Researcher: An aspartate on a loop of our target, a winged helix DNA-binding protein from Streptosporangiaceae, faces the light chain of an antibody Fv.

The target sequence is: MSDDDTRPGDTQPDGTASDRHGPGGTAADRDVPDRHGPELGVPELDPVIHAQARLRVVATLNVLPDGDEMAFNSMKQLLGMTAGNLSVHLTKLEDAGYVRINKTHRGRTPVTFVALTKRGRLAFEEYTKAVRALLDNAGGRP

The starting Fv is: VH: QVKLVESGGGVVQPGRSLRLSCEASGFISLNDVMHWVRQAPGKGLEWVAVILLFLGLKYYADSVKGRFTISRDNSKNTVFMQMDSLRAEDTAVYYCHRSYHRGGKYFDYWGQGTLVTVSS VL: DIQMTQSPSTLSASVGDRVTITCRASQFIGRSLAWYQQKPGKAPKLLIYKASTLESGVPSRFSGSGSETHFTLTISSLQPDDVATYYCQESRYLSWTFGQGTKVEIK

Computed backbone of the complex, before any changes:
Amino acid sequence: MSDDDTRPGDTQPDGTASDRHGPGGTAADRDVPDRHGPELGVPELDPVIHAQARLRVVATLNVLPDGDEMAFNSMKQLLGMTAGNLSVHLTKLEDAGYVRINKTHRGRTPVTFVALTKRGRLAFEEYTKAVRALLDNAGGRP
Amino acid sequence: QVKLVESGGGVVQPGRSLRLSCEASGFISLNDVMHWVRQAPGKGLEWVAVILLFLGLKYYADSVKGRFTISRDNSKNTVFMQMDSLRAEDTAVYYCHRSYHRGGKYFDYWGQGTLVTVSS
Amino acid sequence: DIQMTQSPSTLSASVGDRVTITCRASQFIGRSLAWYQQKPGKAPKLLIYKASTLESGVPSRFSGSGSETHFTLTISSLQPDDVATYYCQESRYLSWTFGQGTKVEIK
């Protein structure tokens, strides 16, 4: 029941008609090469996602089709994380609204499933755009 | 729209290698997912491998683990599959498949396929 | 390892008939099931995802239902253009297992 919901609305691919090859250098942010006065003009990365453990969690969940869930134990094995470590990071992602944690039972055994929310998938999409822009700027400099 | 074009298929003897390419026209986001799916002649579809472009996350079917490697060349929007130690049972049409969600919609694209024949 | 079993393997029907294809998963997959259509010499085409959601551009005579381990694809009135092989695929596990396929023919 809880792990098989119809996905929230279909997502539109936007191959991004805007060829976001990133403006050069400090122009990695949109159209304002120097929009952060004292800042370097680097795209801001979502701090909830921009952490090694949470980035790996979100990227792994993104492999699944929209609305699909992954078992906690499967994630633990795939990511090589302890249960405590994974649990802490999932809680932080849940607090940001990026994952949904479904605790249920298989018979008498508690089982936990995790899904990337629509908000979490969109946030990861935005994160990867920002990373792409950063990498394009670095790769475009001699 | 987005188009996917596979290449690199051919006829090879068992134990040899081939490298398949899947070239995508248009923009591919780092959060997109690209798959290889194969179909032996007269048989059904079999999933082979997937790459999530971010961090190069990759997963393989048990039948190909250790022999096949999926990878990407970001500068050319091309996904590769290196196929080593080929066996007769790897004979199939190999499809490149992309599915993703963007802006609230779901999208599903397939290439035309490239034939790999492994025979003595 | 998850097994996806389709029934029947081959189905022959007349134009206008209601056609039903079933797919059974050996393990719980919730509603993480897709249906694909493949015509000879062509790549597969997605018809239905999440068990019952029609892909854009797919004729409304196609419908999907089911959950957990039992799923059906229904063609309410078979048309000549529907002659194809149909595959179910689970997407719950990182195995992406396809069913063996159901070939639909016109009598």
């Amino acid at each position: 029941m809880s792990d098989d919901d119809t996905r929230p609305g279909d997502t539109q691919p936007d191959g991004t008609a805007s060829d976001r090859h990133g403006p050069g250098g400090t122009a990695a942010d949109r159209d304002v090469p120097d929009r952060h006065g004292p800042e370097l003009g680097v795209p801001e990365l979502d701090p909830v996602i921009h952490a090694q453990a949470r980035l790996r969690v979100v990227a792994t969940l993104n492999v699944l089709p929209d609305g699909d869930e992954m078992a906690f134990n499967s994630m633990k094995q795939l990511l090589g994380m302890t249960a405590g470590n994974l649990s802490v990071h999932l809680t932080k992602l849940e607090d940001a609204g990026y994952v949904r944690i479904n605790k249920t039972h298989r018979g008498r055994t508690p089982v936990t499933f995790v899904a990337l929310t629509k908000r979490g998938r969109l946030a990861f999409e935005e994160y990867t755009k920002a990373v792409r822009a950063l990498l394009d700027n670095a790769g475009g400099r001699p | 729209q987005v188009k996917l074009v596979e290449s690199g298929g051919g006829v090879v003897q068992p134990g040899r290698s081939l490298r398949l390419s899947c070239e995508a026209s248009g923009f591919i986001s780092l959060n997109d997912v690209m798959h290889w799916v194969r179909q032996a002649p007269g048989k059904g579809l079999e999933w082979v491998a997937v790459i999530l472009l971010f961090l190069g996350l990759k997963y393989y079917a048990d039948s190909v683990k250790g022999r096949f490697t999926i990878s990407r060349d970001n500068s050319k929007n091309t996904v590769f599959m290196q196929m080593d130690s080929l066996r007769a049972e790897d004979t199939a049409v190999y499809y490149c498949h992309r599915s993703y969600h963007r802006g609230g919609k779901y999208f599903d694209y397939w290439g035309q396929g490239t034939l790999v024949t492994v025979s003595s | 390892d998850i097994q996806m079993t389709q029934s029947p393997s081959t189905l022959s029907a007349s134009v206008g008939d209601r056609v039903t294809i079933t797919c059974r998963a050996s393990q719980f997959i919730g509603r993480s099931l897709a249906w694909y259509q493949q015509k000879p010499g062509k790549a597969p085409k997605l018809l239905i995802y999440k068990a019952s959601t029609l892909e854009s551009g797919v004729p409304s005579r196609f419908s999907g239902s089911g959950s957990e381990t039992h799923f059906t694809l229904t063609i309410s009135s078979l048309q000549p253009d529907d002659v194809a092989t149909y595959y179910c695929q689970e997407s719950r596990y990182l195995s992406w297992t396809f069913g063996q396929g159901t070939k639909v023919e016109i009598k």

Modeller: The structures and binding effects are computed rather than measured, so they may be mistaken. Numbering runs sequentially along each chain, without an antibody scheme. That aspartate is target Asp68, beside Glu69. The heavy chain mostly covers neighbouring helices, where hydrophobic residues are flanked by arginines. Each step is compared with the parent sequence, the best design so far.

Researcher: Suppose heavy p.Leu30Phe + light p.Phe28Tyr are introduced. What happens to binding?

Modeller: Probably little, and the parent sequence stays. In CDR-H1, Phe30 rests against target Thr128 and Arg132, just as leucine does. In CDR-L1, Tyr28 newly reaches target Phe113, without evident benefit.

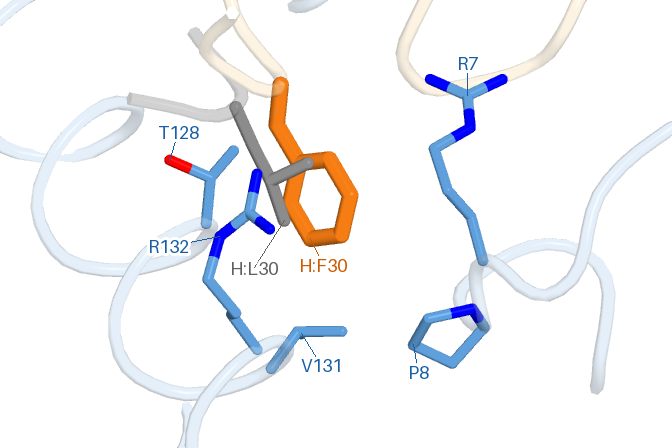
Heavy p.Leu30Phe, with the old side chain gray, the new one orange, and target residues including Thr128 and Arg132 blue. Throughout, dashed lines are the polar contacts of just the one model drawn; the description keeps to bonds found in a majority of the models.

Researcher: What is the expected outcome of heavy p.Tyr106Trp?

Modeller: Likely comparable to the parent sequence, so it is not kept. This CDR-H3 tyrosine has no consistent partner, whereas tryptophan meets target Leu64 and Pro65. Added contact need not mean added affinity.

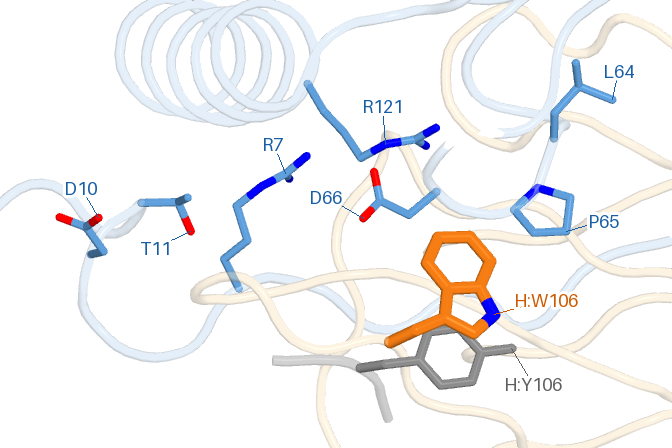
Heavy p.Tyr106Trp with target Leu64, Pro65, Asp66 and Arg121.

Researcher: Would I regret ordering light p.Ser32Leu?

Modeller: Probably; predicted binding gets worse. The CDR-L1 serine hydrogen-bonds to target Asp68. Leucine has no hydroxyl and may be too bulky beside that loop, though the variant cannot be placed reliably enough to tell.

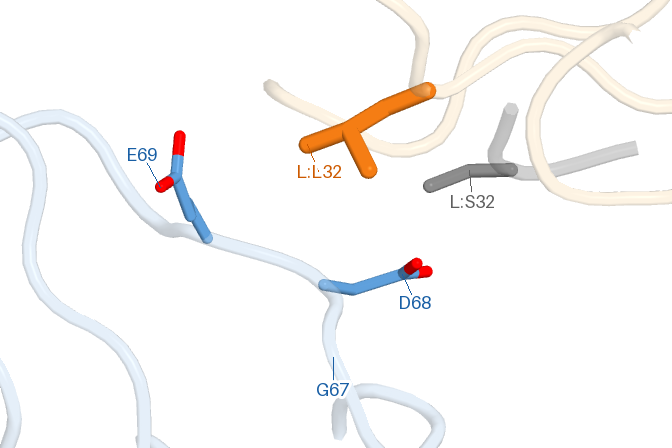
Light p.Ser32Leu with target Gly67, Asp68 and Glu69.

Researcher: Does light p.Arg31Phe weaken or strengthen the grip?

Modeller: Neither, as modelled, so arginine stays. It makes no lasting target contact from this CDR-L1 position, and phenylalanine only grazes target Asp68, suggesting a peripheral site.

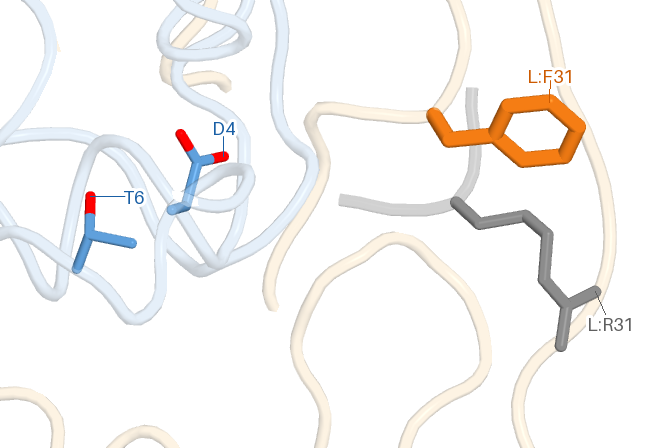
Light p.Arg31Phe with target Asp4 and Thr6.

Researcher: True or false: heavy p.Asn31Ile + heavy p.Leu57Tyr + light p.Ser32Ile outperforms the parent sequence.

Modeller: False, it is predicted to underperform. Heavy Ile31 lies against target Phe124, Glu125 and Thr128, but the backbone hydrogen bond to target Asn62 disappears. Heavy Tyr57 gains a hydrogen bond to target Arg56. On the light chain, positions 32 and 91 stop hydrogen-bonding to target Asp68, and Arg92 loses its salt bridge to target Glu69. These polar losses may explain the result, though no single mutation can be blamed.

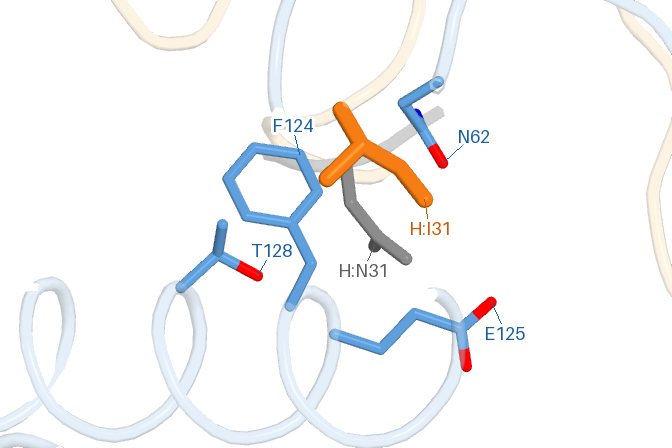
Heavy p.Asn31Ile with target Asn62, Phe124, Glu125 and Thr128.

Researcher: Does heavy p.Phe54Lys + heavy p.Tyr106Phe bind more tightly than the parent sequence?

Modeller: No, it is expected to bind far less tightly, and no dependable binding arrangement emerges. Phe54 in CDR-H2 nestles among target Leu55, Phe124, Tyr127, Thr128 and Val131, while heavy Tyr106 has no regular contact. Putting a charge into that largely hydrophobic patch is the likelier cause, although the mutations are not separated.

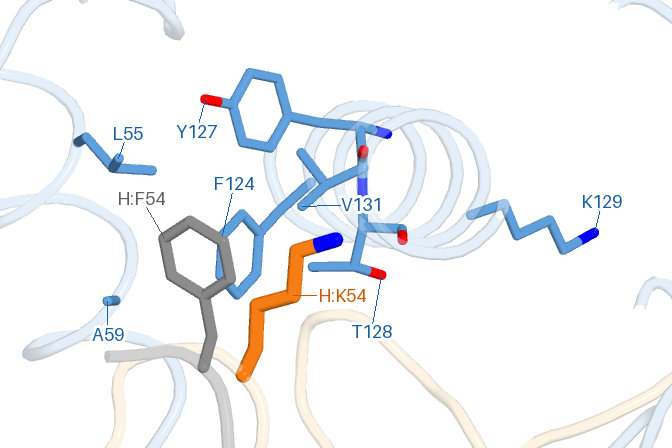
Heavy p.Phe54Lys laid onto the parent's pose, with target Leu55, Phe124, Tyr127, Thr128 and Val131.

Researcher: Suppose we introduce heavy p.Leu57Asp + light p.Leu94Ile. What happens?

Modeller: Binding likely improves, and this becomes the parent sequence. In CDR-H2, Leu57 only brushes target Ala59 and Thr60, whereas aspartate forms a salt bridge with target Arg56. In CDR-L3, Ile94 keeps target Leu78 but leaves Met70. The Fv also shifts, bringing light Tyr49 and Lys50 against the target loop from Pro65 to Gly67. Charge pairing plausibly helps, but the gain belongs to both mutations together.

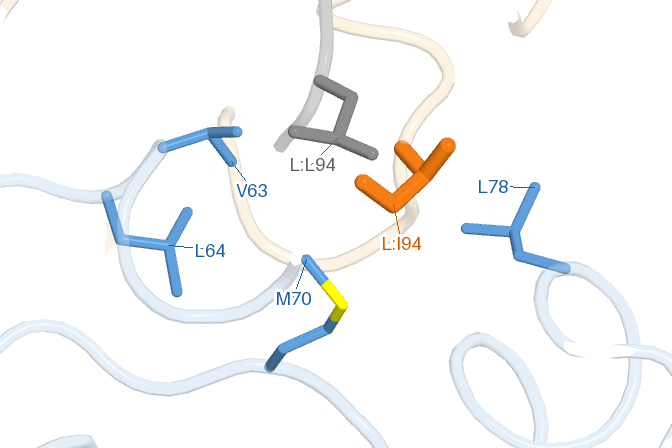
Light p.Leu94Ile with target Val63, Leu64, Met70 and Leu78.

Researcher: What outcome is expected for heavy p.Val33Ser?

Modeller: Likely comparable to the parent sequence, which stands. The CDR-H1 valine sits against target Val63, which serine hardly reaches, so that small hydrophobic contact seems dispensable.

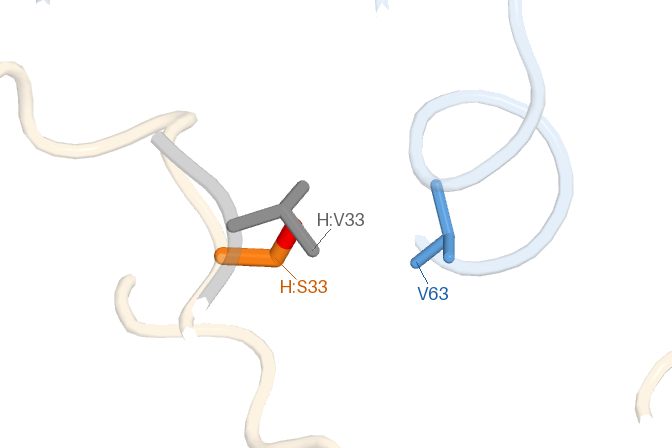
Heavy p.Val33Ser with target Val63, the old binder laid onto the new pose.

Researcher: Is heavy p.Leu55Ile something I'd regret ordering?

Modeller: No, predicted binding improves, and it is carried forward. This CDR-H2 residue keeps target Leu55 and Arg56 and adds Ala59, while light Ile94 reaches target Val63 as the Fv shifts. Isoleucine branches nearer the backbone than leucine, a shape that may fit this helix better.

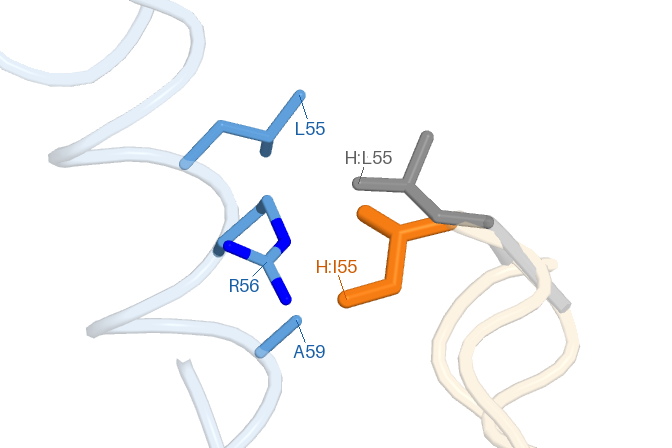
Heavy p.Leu55Ile with target Leu55, Arg56 and Ala59.

Researcher: On this parent sequence, does heavy p.Val33Ser weaken or strengthen the grip?

Modeller: Neither; the modelled grip is essentially unchanged, and valine stays. Contact with target Val63 again fades, while heavy His101 picks up target Asp66.

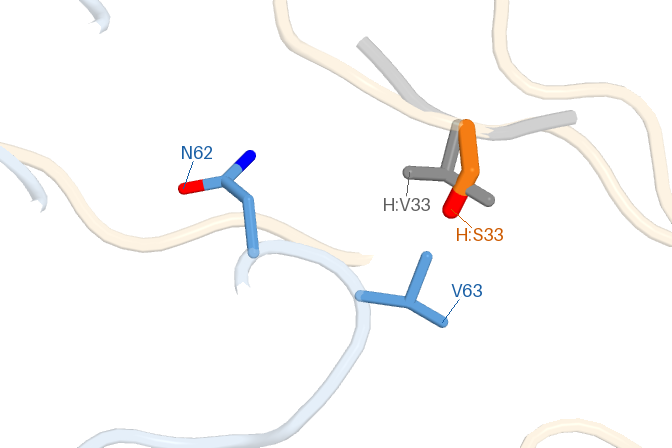
Heavy p.Val33Ser with target Asn62 and Val63.

Researcher: True or false: heavy p.Tyr59Phe + heavy p.His101Ser + light p.Ser91Asp beats the parent sequence.

Modeller: False, it is expected to bind worse. Without its hydroxyl, heavy position 59 still touches target Leu78 but cannot hydrogen-bond to its backbone. In CDR-H3, Ser101 loses histidine's hydrogen bond and close packing with target Arg121. In CDR-L3, Asp91 replaces a hydrogen bond to target Asp68 with a nearby negative charge, which probably repels it. Any of these could contribute.

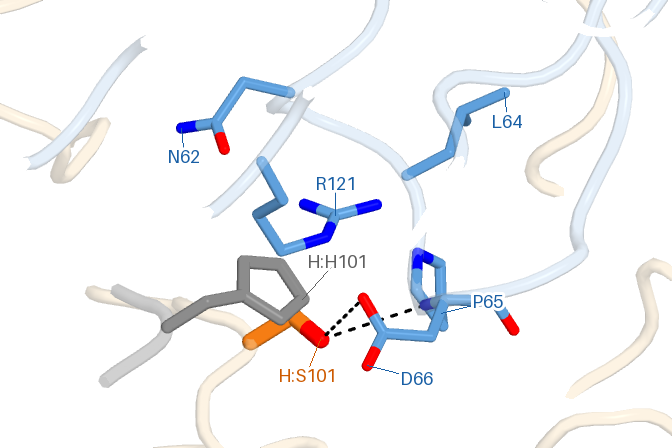
Heavy p.His101Ser with target Asn62, Pro65, Asp66 and Arg121.

Researcher: Does light p.Ser32Thr bind more tightly than the parent sequence?

Modeller: No, about as tightly in the prediction, so serine remains. Here serine only skims target Asp68. Threonine fits more closely against it, but light Ser91 loses its hydrogen bond to that aspartate, perhaps an even trade.

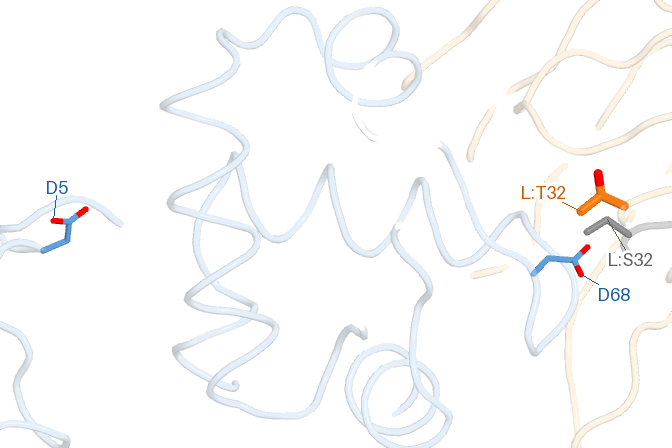
Light p.Ser32Thr with target Asp5 and Asp68.

Researcher: Suppose heavy p.Leu30Glu + heavy p.Ile55Thr + light p.Lys50Asn go in. How does binding respond?

Modeller: It likely improves, and all three enter the parent sequence. Heavy Glu30 turns simple packing against target Arg132 into a salt bridge. Heavy Thr55, branched like isoleucine but smaller, retains only target Leu55. In CDR-L2, Lys50 leans on target Asp66, whereas Asn50 hydrogen-bonds to target Asp68 and the Gly67 backbone. Heavy His101 also gains hydrogen bonds to target Asp66 and the Asn62 backbone. The polar gains may outweigh the lost packing, but each mutation's share is unknown.

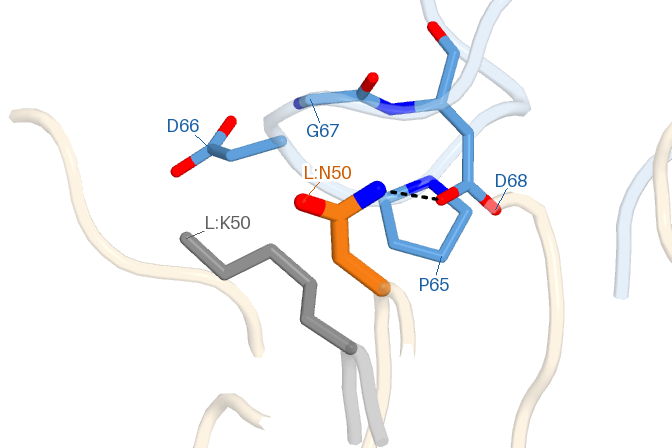
Light p.Lys50Asn with target Pro65, Asp66, Gly67 and Asp68.

Researcher: Give me the expected outcome of light p.Ser32Tyr.

Modeller: Likely severely impaired relative to the parent sequence. Serine touches target Asp68 and hydrogen-bonds to the Glu69 backbone. Tyrosine still touches both and bonds to Glu69, so local contacts do not explain the drop. Its bulk may displace the Fv, since heavy Tyr59 loses a hydrogen bond to target Thr60 and heavy His101 leaves target Asn62.

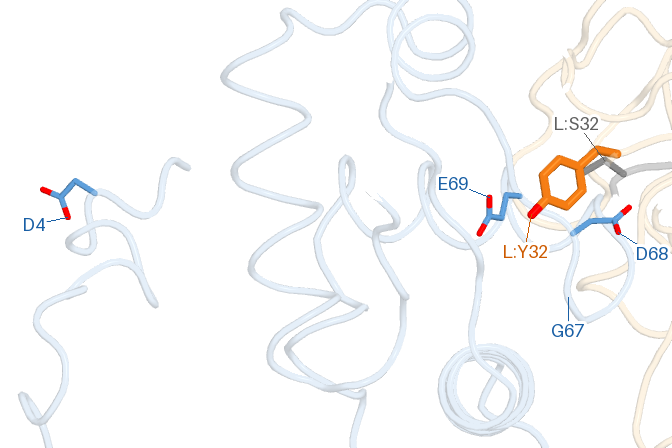
Light p.Ser32Tyr with target Gly67, Asp68 and Glu69.

Researcher: Would I regret ordering heavy p.Val33Ser + light p.Ser32Thr?

Modeller: Not really; predicted binding is about the same, and neither is kept. Heavy Ser33 mostly releases target Val63, and light Thr32 rests against target Asp68 and Glu69 without serine's hydrogen bond to the backbone. This agrees with each mutation's neutral result alone.

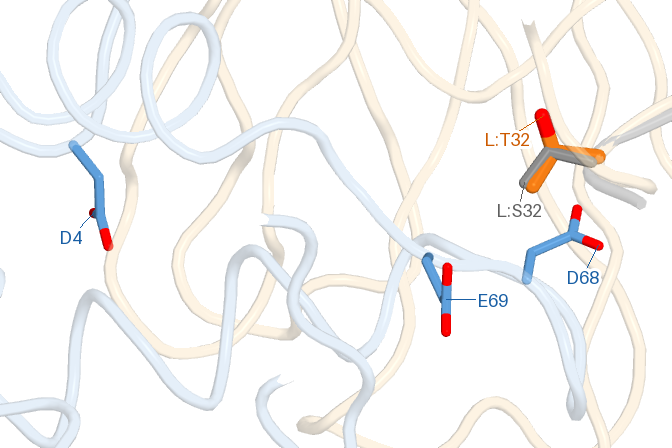
Light p.Ser32Thr with target Asp4, Asp68 and Glu69.

Researcher: Does heavy p.Glu30Leu + light p.Ser32Thr + light p.Trp96Phe weaken or strengthen the grip?

Modeller: It weakens the modelled grip. Phe96 in CDR-L3 meets target Val63 more fully than tryptophan does, but heavy Leu30 gives up the salt bridge to target Arg132. Light positions 32 and 91 also lose their hydrogen bonds to the acidic loop. Since light Thr32 is tolerated elsewhere, the missing salt bridge is a reasonable suspect, though light Phe96 could also matter.

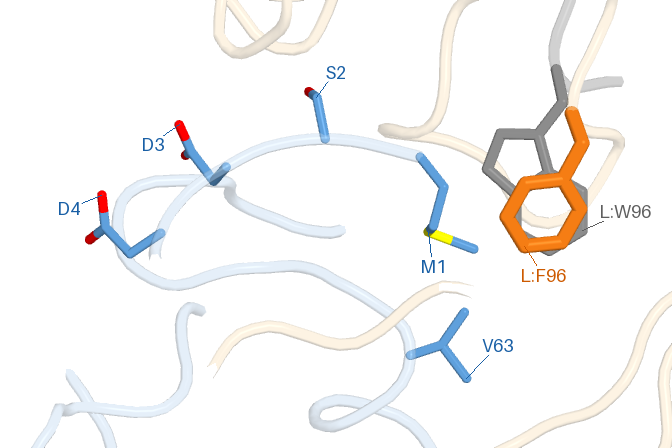
Light p.Trp96Phe with target Val63 and the target's N-terminal residues.

Researcher: Which design comes out best overall?

Modeller: The one carrying heavy p.Leu30Glu + heavy p.Leu55Thr + heavy p.Leu57Asp + light p.Lys50Asn + light p.Leu94Ile. It is predicted to bind far better than the starting Fv, with a confidently modelled interface.

Its sequence is: VH: QVKLVESGGGVVQPGRSLRLSCEASGFISENDVMHWVRQAPGKGLEWVAVILLFTGDKYYADSVKGRFTISRDNSKNTVFMQMDSLRAEDTAVYYCHRSYHRGGKYFDYWGQGTLVTVSS VL: DIQMTQSPSTLSASVGDRVTITCRASQFIGRSLAWYQQKPGKAPKLLIYNASTLESGVPSRFSGSGSETHFTLTISSLQPDDVATYYCQESRYISWTFGQGTKVEIK

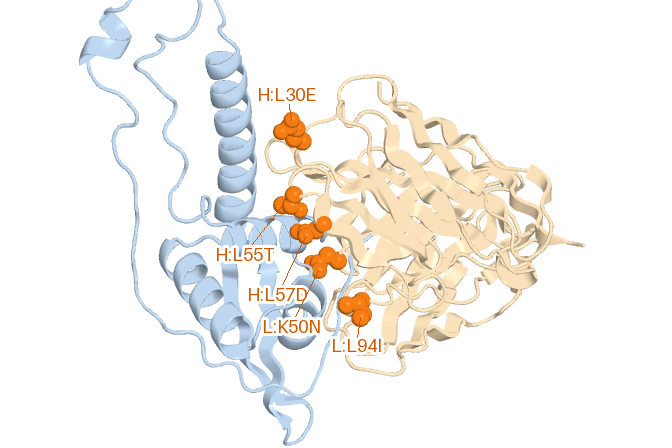
The whole final complex, with the target pale blue, the binder pale orange, and side chains that differ from the start as orange spheres.

Researcher: What does this target want from a binder?

Modeller: The predictions favor a hydrophobic anchor with matched charges around it. Heavy Phe54 fills the patch around target Phe124 and Tyr127, while acidic residues at heavy 30 and 57 pair with target Arg132 and Arg56, although both acids arrive alongside other mutations. At heavy 55, isoleucine is favored over leucine, and threonine works in combination. Heavy Tyr59 and light Ile94 cover target Leu78, and heavy His101 offers both packing and hydrogen bonds around target Asn62, Asp66 and Arg121.

At the acidic loop, the predictions favor small, neutral hydrogen-bonding side chains: light Ser32, Asn50 and Ser91 surround target Asp68, with light Arg92 supplying a positive charge for target Glu69. Extra aromatic contact at the edges brings no clear gain. The predictions argue most directly against bulk at light 32, where threonine is tolerated but leucine and tyrosine are not. With less certainty, because those mutations come in groups, they also argue against a charge at heavy 54, an acid at light 91, and stripping the hydrogen bonds from heavy 59 and 101.